# Minibinder design against the Metabacillus crassostreae DUF4825 protein

A glutamate on one of the target's strands marked this site, meeting the binder through both its backbone and its charged side chain. The target was the DUF4825 domain-containing protein of Metabacillus crassostreae, and the binder was a 67-residue minibinder. Nothing was measured: all structures and binding effects were computed.

Target sequence: MEILRKVKGMLSSLFVLFLLNGCNTNNVDIFQYKNSYVGDNSAVSDILNFLPSKNQLEGFELETKEKPYGIIIHYHLEIEEGYEQTVLYNSTYLFSLIQNAELIKFDFEGMEYEMTKEKLEKWYGRDLNEFNNKEELDDFIQDQLKDQDKVKQLFN

Starting binder: MKKIIITGQRISGSGDDAKYSFSFYDDKGDESFFMGITLERFQEKFPKAKLVEKTENYVILEMERDN

In silico complex, binder last:
């Protein structure tokens, strides 16, 4: 009885090893992408796949030929509530990590919202370049999200 | 005027429910990527993209520049 369970457990482990082709070398820190460029599609893709709403990410379009340089991000996410938190959190990370990004557009099933680096830094009162690790930036964003009236001002 | 070539690789599912990874360069040379969407959903976003080839594992579409 126990030998059969051990064999089944070993088979399950071997199956997990085959999945290594697809998924899993990445307990890496998102800040490894600090100082990326908009034109680096691999960095952009990796960053977006670390951020909230990644399971609804449909794709992105790079805009690198004329300023403002930017990214259009497409989500399969109907927007009713909570879009402000997603826009704020994800744009903060993108601007903090991608040094030449000036404009992020969020497409939520045909409803578009945009954020510029200039607007966001003015609203925060902080230069987004000054964050150097995930814990520091997460703590900062979470503190900002506590002030819901200030957050509403950004989107109005 | 040259056509934009769009390549979609199947990543899951089958038939009309198949989901693809699409990639292409637009008429300005900027990259676009779409992941985990159906062919129908992609053509909804890019209605001028015409299917040229469909196999079990990939699709190829074309669309005109300036579109």
């Amino acid at each position: 009885m126990e030998i059969l369970r051990k064999v089944k457990g070993m088979l399950s482990s071997l199956f997990v090893l085959f999945l290594l082709n697809g998924c899993n070398t990445n307990n890496v820190d998102i800040f490894q992408y600090k100082n990326s460029y908009v034109g680096d599609n691999s960095a952009v893709s990796d960053i977006l796949n670390f951020l909230p709403s990644k399971n609804q990410l449909e794709g992105f379009e790079l805009e690198t030929k004329e300023k403002p340089y930017g990214i259009i991000i497409h989500y399969h996410l109907e927007i009713e509530e909570g879009y402000e938190q997603t826009v704020l959190y994800n744009s903060t990370y993108l601007f903090s990590l991608i040094q030449n990004a000036e404009l992020i557009k969020f497409d939520f099933e045909g409803m578009e919202y945009e954020m510029t680096k200039e607007k966001l830094e003015k609203w925060y009162g902080r230069d987004l370049n000054e964050f150097n690790n995930k814990e520091e930036l997460d703590d900062f964003i979470q503190d900002q999200l506590k002030d819901q009236d200030k957050v509403k001002q950004l989107f109005n | 005027m040259k056509k934009i070539i769009i390549t979609g690789q199947r990543i899951s599912g089958s038939g009309d429910d198949a989901k693809y990874s699409f990639s292409f360069y637009d008429d300005k040379g900027d990259e676009s990527f779409f992941m985990g969407i159906t062919l129908e959903r992609f053509q909804e976003k890019f209605p001028k993209a015409k299917l040229v080839e469909k196999t079990e594992n990939y699709v190829i579409l074309e669309m005109e520049r300036d579109n």

The binder's third strand and following loop paired with the target, backbone to backbone: Glu31 with target Leu62, Phe33 with target Phe60, and Met35 with that glutamate, Glu58. Binder Asp30 hydrogen-bonded to target Thr64, while Arg41 and Lys45 on the binder's helix formed salt bridges to target Glu58, Asp107 and Glu109.

Swaps always refer to the binder. Each mutant was compared with the parent, the best design at that point.

## p.Gln43Met

The p.Gln43Met swap boosted predicted affinity and was carried forward. Neither residue at this helix position touched the target steadily. Elsewhere, binder Met35 gained contact with target Leu57 and Phe60, and binder Lys45 gained a hydrogen bond to target His74, suggesting an indirect effect on how the binder sat.

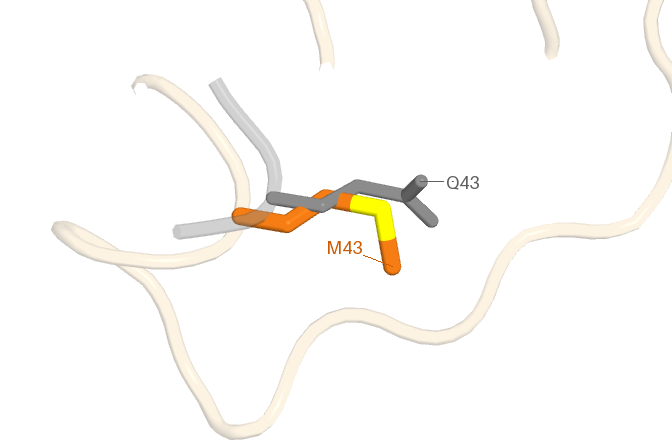
Close-up of p.Gln43Met, with the old side chain gray and the new one orange; target residues, blue in these views, were too distant to draw. Only one of the repeated predictions is pictured each time, with dashes for its possible hydrogen bonds; only those that persist from model to model count as bonds in the text.

## p.Glu31Arg

The computed consequence of p.Glu31Arg was roughly preserved binding, and the parent stayed. Arginine gave up the glutamate's hydrogen bond to target Asn41 but lay against Asn41 and Leu62, keeping the backbone bond to the latter. This strand position apparently tolerated either charge.

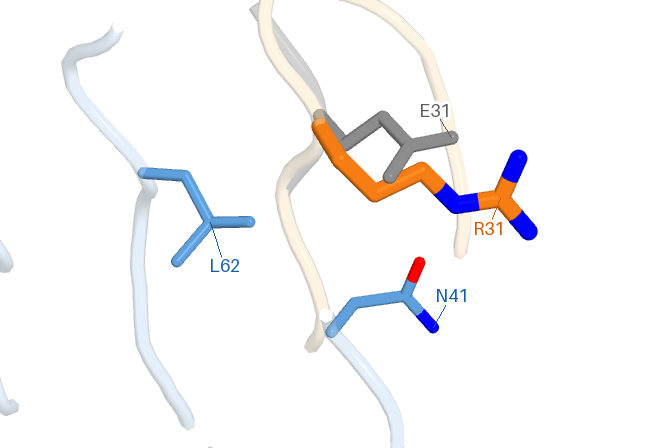
The p.Glu31Arg swap with target Asn41 and Leu62.

## p.Arg41Tyr

The p.Arg41Tyr mutant was classed as strongly affinity-reducing in the predictions. From the helix, arginine had formed a salt bridge with target Glu58 and touched His76 and Glu109. The mutant could not be placed reliably, plausibly because a neutral ring could not complement this acidic patch.

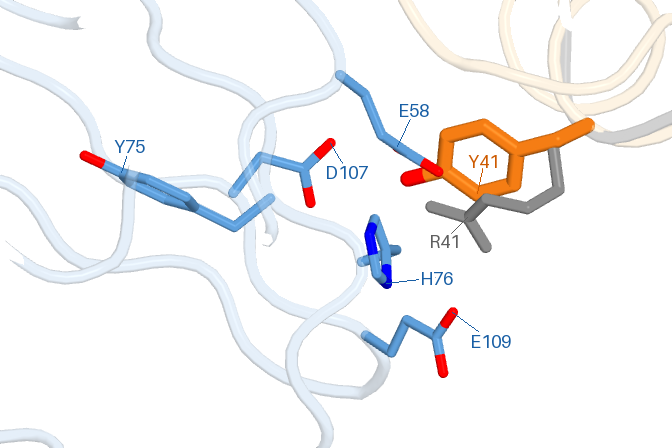
The p.Arg41Tyr swap laid onto the parent's pose, near target Glu58, His76 and Glu109.

## p.Ile37Tyr

Once p.Ile37Tyr was introduced, the modelled interaction weakened sharply. The loop isoleucine had rested against target Glu58, and no dependable arrangement emerged with tyrosine. The larger ring may have crowded that glutamate and its salt bridges.

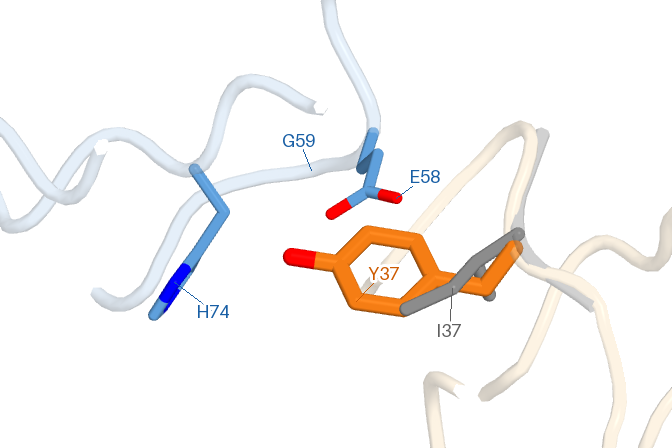
The p.Ile37Tyr swap laid onto the parent's pose, near target Glu58, Gly59 and His74.

## p.Gly29Leu + p.Glu31Gln + p.Arg41Glu

Against the parent, p.Gly29Leu + p.Glu31Gln + p.Arg41Glu ranked far lower for predicted binding, and its placement was uncertain. On the third strand, Gly29 had grazed target Lys65 and Glu31 had bonded to target Asn41. Reversing the charge of binder Arg41 beside target Glu58 and Glu109 was a likely cause, though it was not isolated.

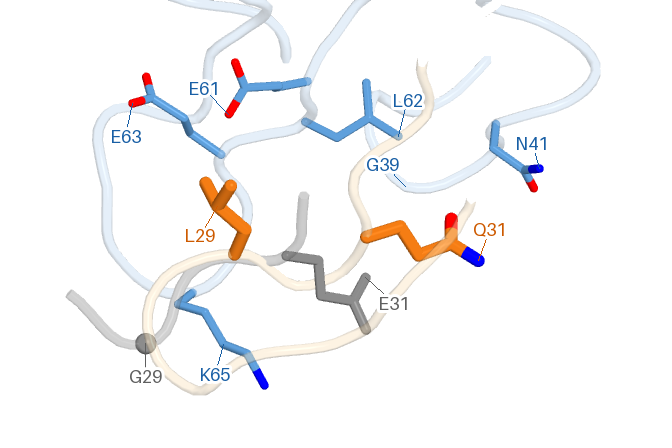
The p.Glu31Gln and p.Gly29Leu swaps with target Asn41, Leu62 and Lys65.

## p.Met35Val

The p.Met35Val swap compromised predicted affinity. Valine kept the loop's backbone hydrogen bond to target Glu58 but lost methionine's contacts with Leu57, Gly59 and Phe60. The short, branched side chain probably could not reach that hydrophobic patch.

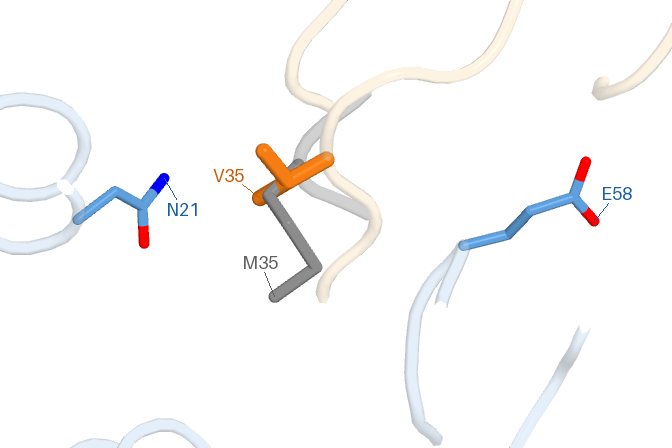
The p.Met35Val swap with the parent laid onto the new pose, showing target Asn21 and Glu58.

## p.Lys19Leu + p.Gly29Gln + p.Gly36His

The predicted consequence of p.Lys19Leu + p.Gly29Gln + p.Gly36His was greatly weakened binding, with no trustworthy model of the complex. Lys19, on the second strand, had made no lasting target contact, while Gly29 and loop Gly36 had only brushed target Lys65 and Glu58, respectively. These contacts explained little, although replacing glycines can strain a backbone.

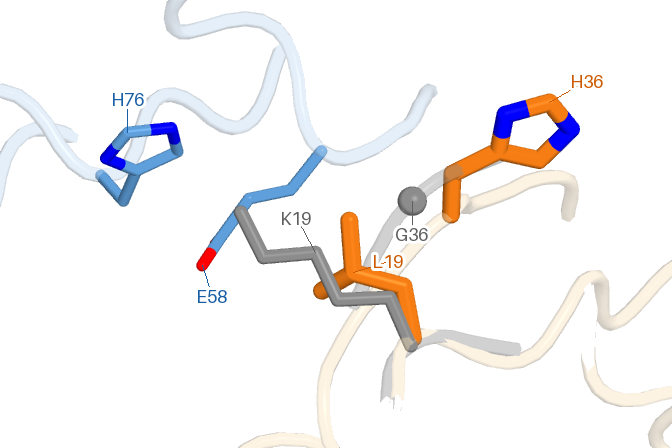
The p.Gly36His and p.Lys19Leu swaps laid onto the parent's pose, with target Glu58 and His76.

## p.Asp26Trp + p.Phe33Tyr + p.Ile37Phe

The predictions classed p.Asp26Trp + p.Phe33Tyr + p.Ile37Phe as severely affinity-reducing and left its position unresolved. Asp26, on the second strand, had lacked a steady target partner, and Phe33 had touched target Asn41 and Phe60. A ring again replaced Ile37 beside target Glu58, echoing p.Ile37Tyr, but the swaps could not be separated.

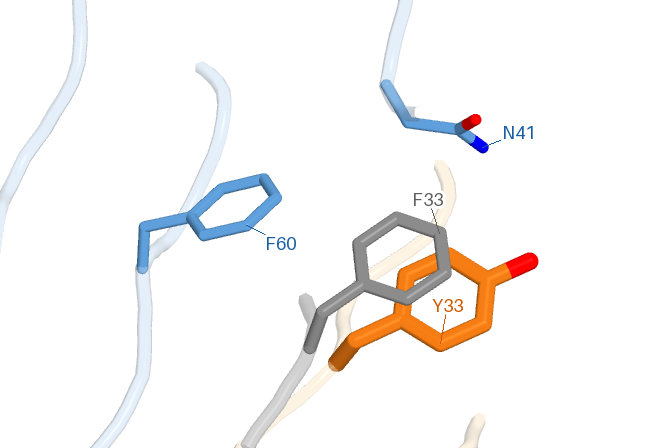
The p.Phe33Tyr swap laid onto the parent's pose, with target Asn41 and Phe60.

## p.Lys45Met

With p.Lys45Met in place, the computed interaction weakened and the binding geometry became doubtful. The helix lysine had formed salt bridges with target Glu58 and Asp107 and a hydrogen bond with His74. Methionine offered similar length without the charged amine, suggesting that the amine mattered.

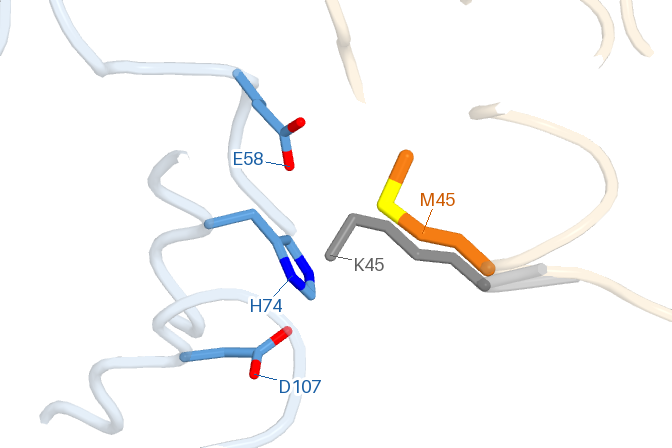
The p.Lys45Met swap with target Glu58, His74 and Asp107.

## p.Glu31Val + p.Phe33Ile + p.Phe34Leu

Compared with the parent, p.Glu31Val + p.Phe33Ile + p.Phe34Leu ranked much lower for predicted binding and found no convincing fit. All three swaps lay on the pairing strand, where Glu31 and Phe33 had met target Asn41, and Phe34 had covered target Glu58, Gly59, Glu61 and His74. Losing that broad ring may have contributed.

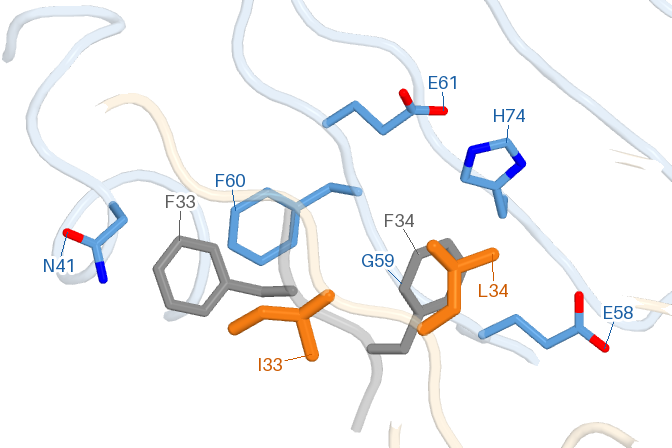
The p.Phe34Leu and p.Phe33Ile swaps with target Asn41, Glu58 through Glu61, and His74.

## p.Ser32Leu

The p.Ser32Leu swap lowered predicted affinity. Both residues touched target Glu61 from the third strand, and binder Phe33 gained contact with target Leu62. However, binder Asp30 lost its contact with Leu62 and its hydrogen bonds to target Thr64, ending up near the like-charged Glu61 and Glu63. The added bulk seemed to displace that end of the strand.

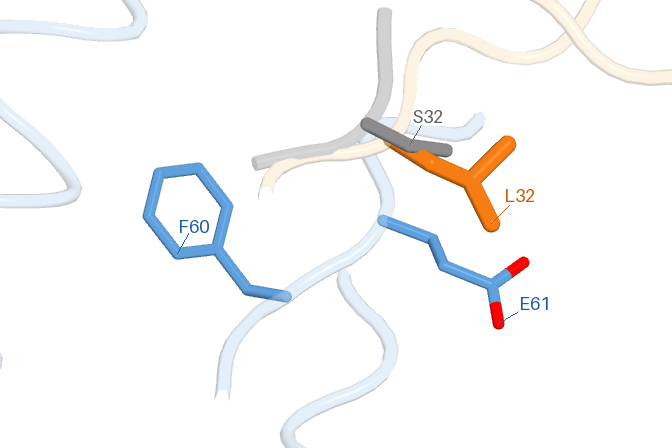
The p.Ser32Leu swap with target Phe60 and Glu61.

## p.Phe33Trp + p.Lys45Arg + p.Phe46Leu

For p.Phe33Trp + p.Lys45Arg + p.Phe46Leu, the computed consequence was much weaker binding, without a credible docked structure. The swaps enlarged the ring beside target Phe60, reshaped the positive group serving target Glu58 and Asp107, and removed a loop ring from target Glu61. Keeping the charge at position 45 was not enough in this combination.

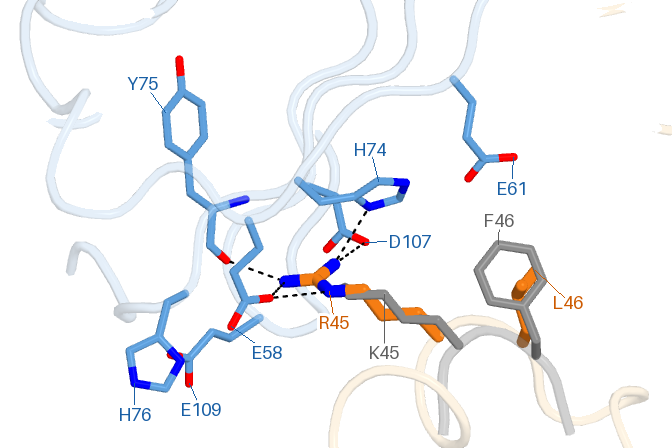
The p.Lys45Arg and p.Phe46Leu swaps with target Glu58, Glu61, His74 and Asp107.

## p.Asp26Glu + p.Met35Ile + p.Lys45Ile

The p.Asp26Glu + p.Met35Ile + p.Lys45Ile mutant fell into the strongly affinity-reducing class by prediction, and its pose was unreliable. Asp26 had held no stable target contact. The other swaps resembled earlier losses, putting a branched residue by target Leu57 and Phe60 and removing the charge by target Asp107, so both may have contributed.

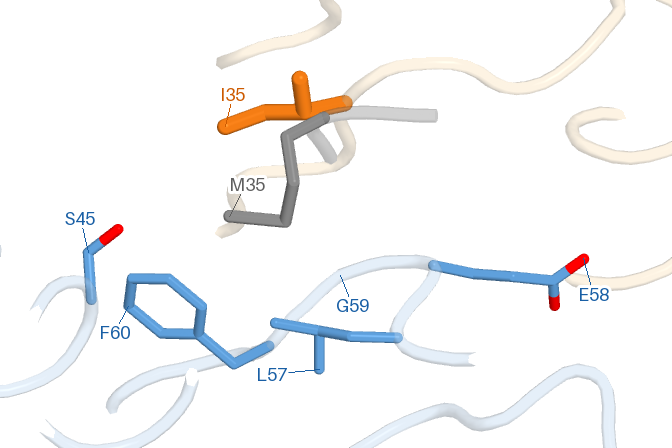
The p.Met35Ile swap with target Ser45 and Leu57 through Phe60.

## p.Met35His + p.Gly36Tyr + p.Ile37Lys

After p.Met35His + p.Gly36Tyr + p.Ile37Lys was introduced, the modelled interaction weakened drastically and no clear binding mode remained. This rewrote the loop lying along target Leu57 through Phe60, making two hydrophobic residues polar and a glycine bulky. Any of these could have disturbed the fit around target Glu58.

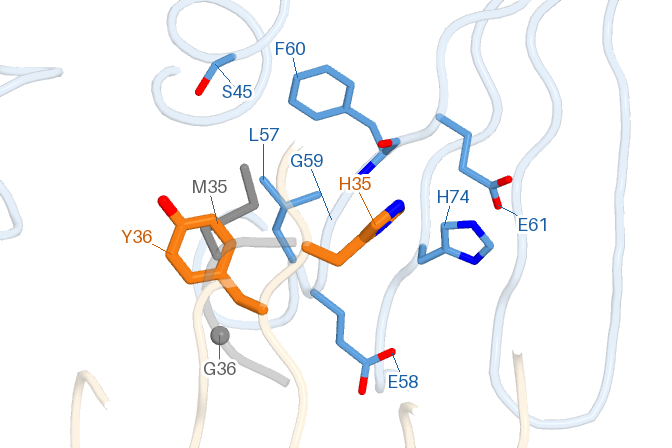
The p.Met35His and p.Gly36Tyr swaps laid onto the parent's pose, with target Leu57 through Glu61.

## p.Thr7Glu + p.Glu31Arg + p.Phe33Tyr

Benchmarked against the parent, p.Thr7Glu + p.Glu31Arg + p.Phe33Tyr ranked higher for predicted binding and replaced it. Position 7, on the first strand, had no steady target contact before or after. Arg31 lay against target Asn41 and Leu62, as it had when neutral in effect on its own. Tyr33 kept the backbone bond and contact with target Phe60 but no longer touched Asn41. The contacts did not explain the gain.

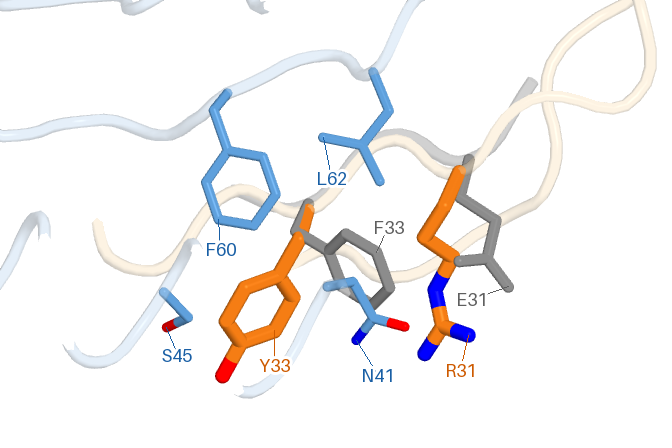
The p.Glu31Arg and p.Phe33Tyr swaps with target Asn41, Ser45, Phe60 and Leu62.

## p.Gly36Met + p.Lys45Tyr + p.Phe46Pro

The p.Gly36Met + p.Lys45Tyr + p.Phe46Pro swaps badly compromised predicted affinity and left the complex ill-defined. In this parent, Gly36 had a backbone bond to target Glu58, Lys45 engaged target His74 and Asp107, and Phe46 leaned on target Glu61. Losing the lysine was a plausible factor, as was proline's constraint on the loop.

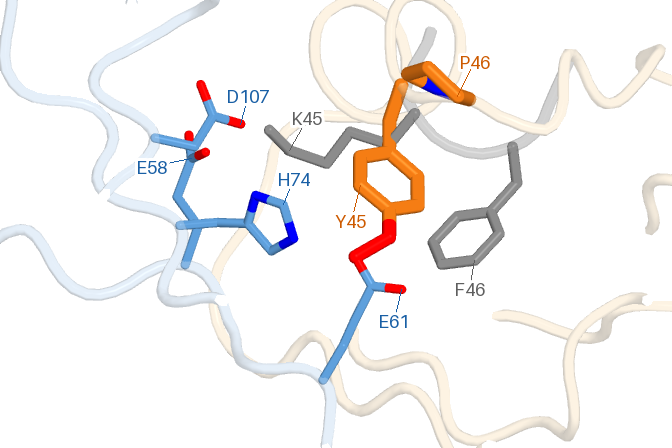
The p.Lys45Tyr and p.Phe46Pro swaps with target Glu58, Glu61, His74 and Asp107.

## p.Tyr33Ser

The predicted consequence of p.Tyr33Ser was strengthened binding, making it the new parent. Serine retained the backbone bond and contact with target Phe60 and added a hydrogen bond to Asn41, although binder Arg31 lost its side-chain contact with target Leu62. Reaching Asn41 with a polar group seemed more useful here than having a ring.

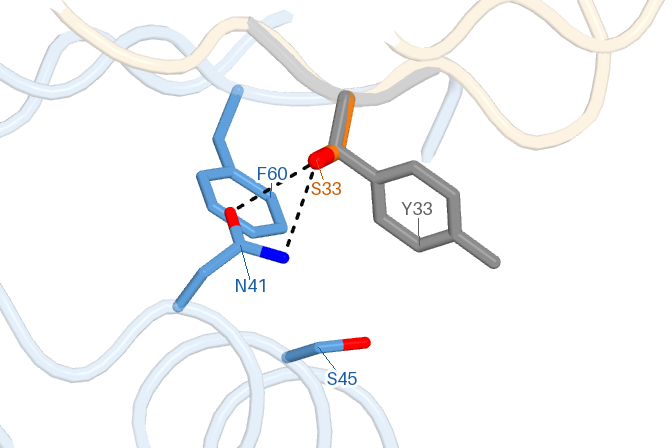
The p.Tyr33Ser swap with target Asn41, Ser45 and Phe60.

## p.Gln9Lys + p.Ser33Arg + p.Met35Phe

The predictions classed p.Gln9Lys + p.Ser33Arg + p.Met35Phe as affinity-enhancing, and it was kept. Position 9, on the first strand, remained without a steady target partner. Arg33 preserved serine's bonds and also lay against target Asn41, while Phe35 covered target Leu57, Gly59 and Phe60. Binder Phe34 lost contact with target Glu61, and Gly36 lost its backbone bond to target Glu58. Fuller packing may have outweighed these losses, but no swap was isolated.

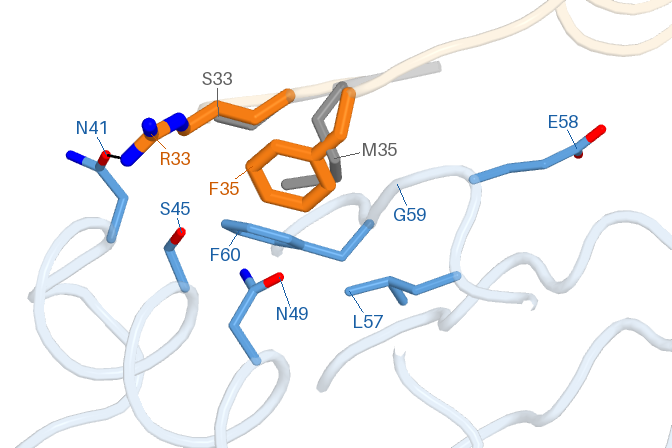
The p.Met35Phe and p.Ser33Arg swaps with target Asn41, Ser45, Asn49 and Leu57 through Phe60.

## Overall design and target preferences

That last mutant was the overall best, with a confidently modelled interface and far better predicted binding than the start. It carried p.Thr7Glu + p.Gln9Lys + p.Glu31Arg + p.Phe33Arg + p.Met35Phe + p.Gln43Met.

Final binder: MKKIIIEGKRISGSGDDAKYSFSFYDDKGDRSRFFGITLERFMEKFPKAKLVEKTENYVILEMERDN

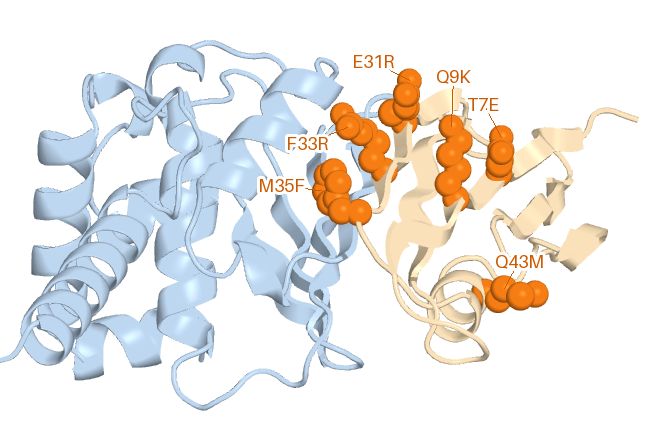
The final complex, with the target pale blue, the binder pale orange and side chains that differ from the start as orange spheres.

The predictions favored backbone pairing of binder positions 31, 33 and 35 with target Leu62, Phe60 and Glu58, with binder Asp30 bonded to target Thr64. Position 31 accepted either charge, position 32 preferred serine to leucine, and position 33 did best with a polar side chain reaching target Asn41. Position 35 suited a large hydrophobic residue, methionine or phenylalanine, against target Leu57 and Phe60. Binder Arg41 and Lys45 supplied positive charge to the acidic patch of target Glu58, Asp107 and Glu109.

The predictions disfavored removing either charge, shortening position 35 to valine, or putting a ring at position 37. Binder Gly29, Phe34, Gly36 and Phe46 also looked worth keeping, though they were only replaced in combinations.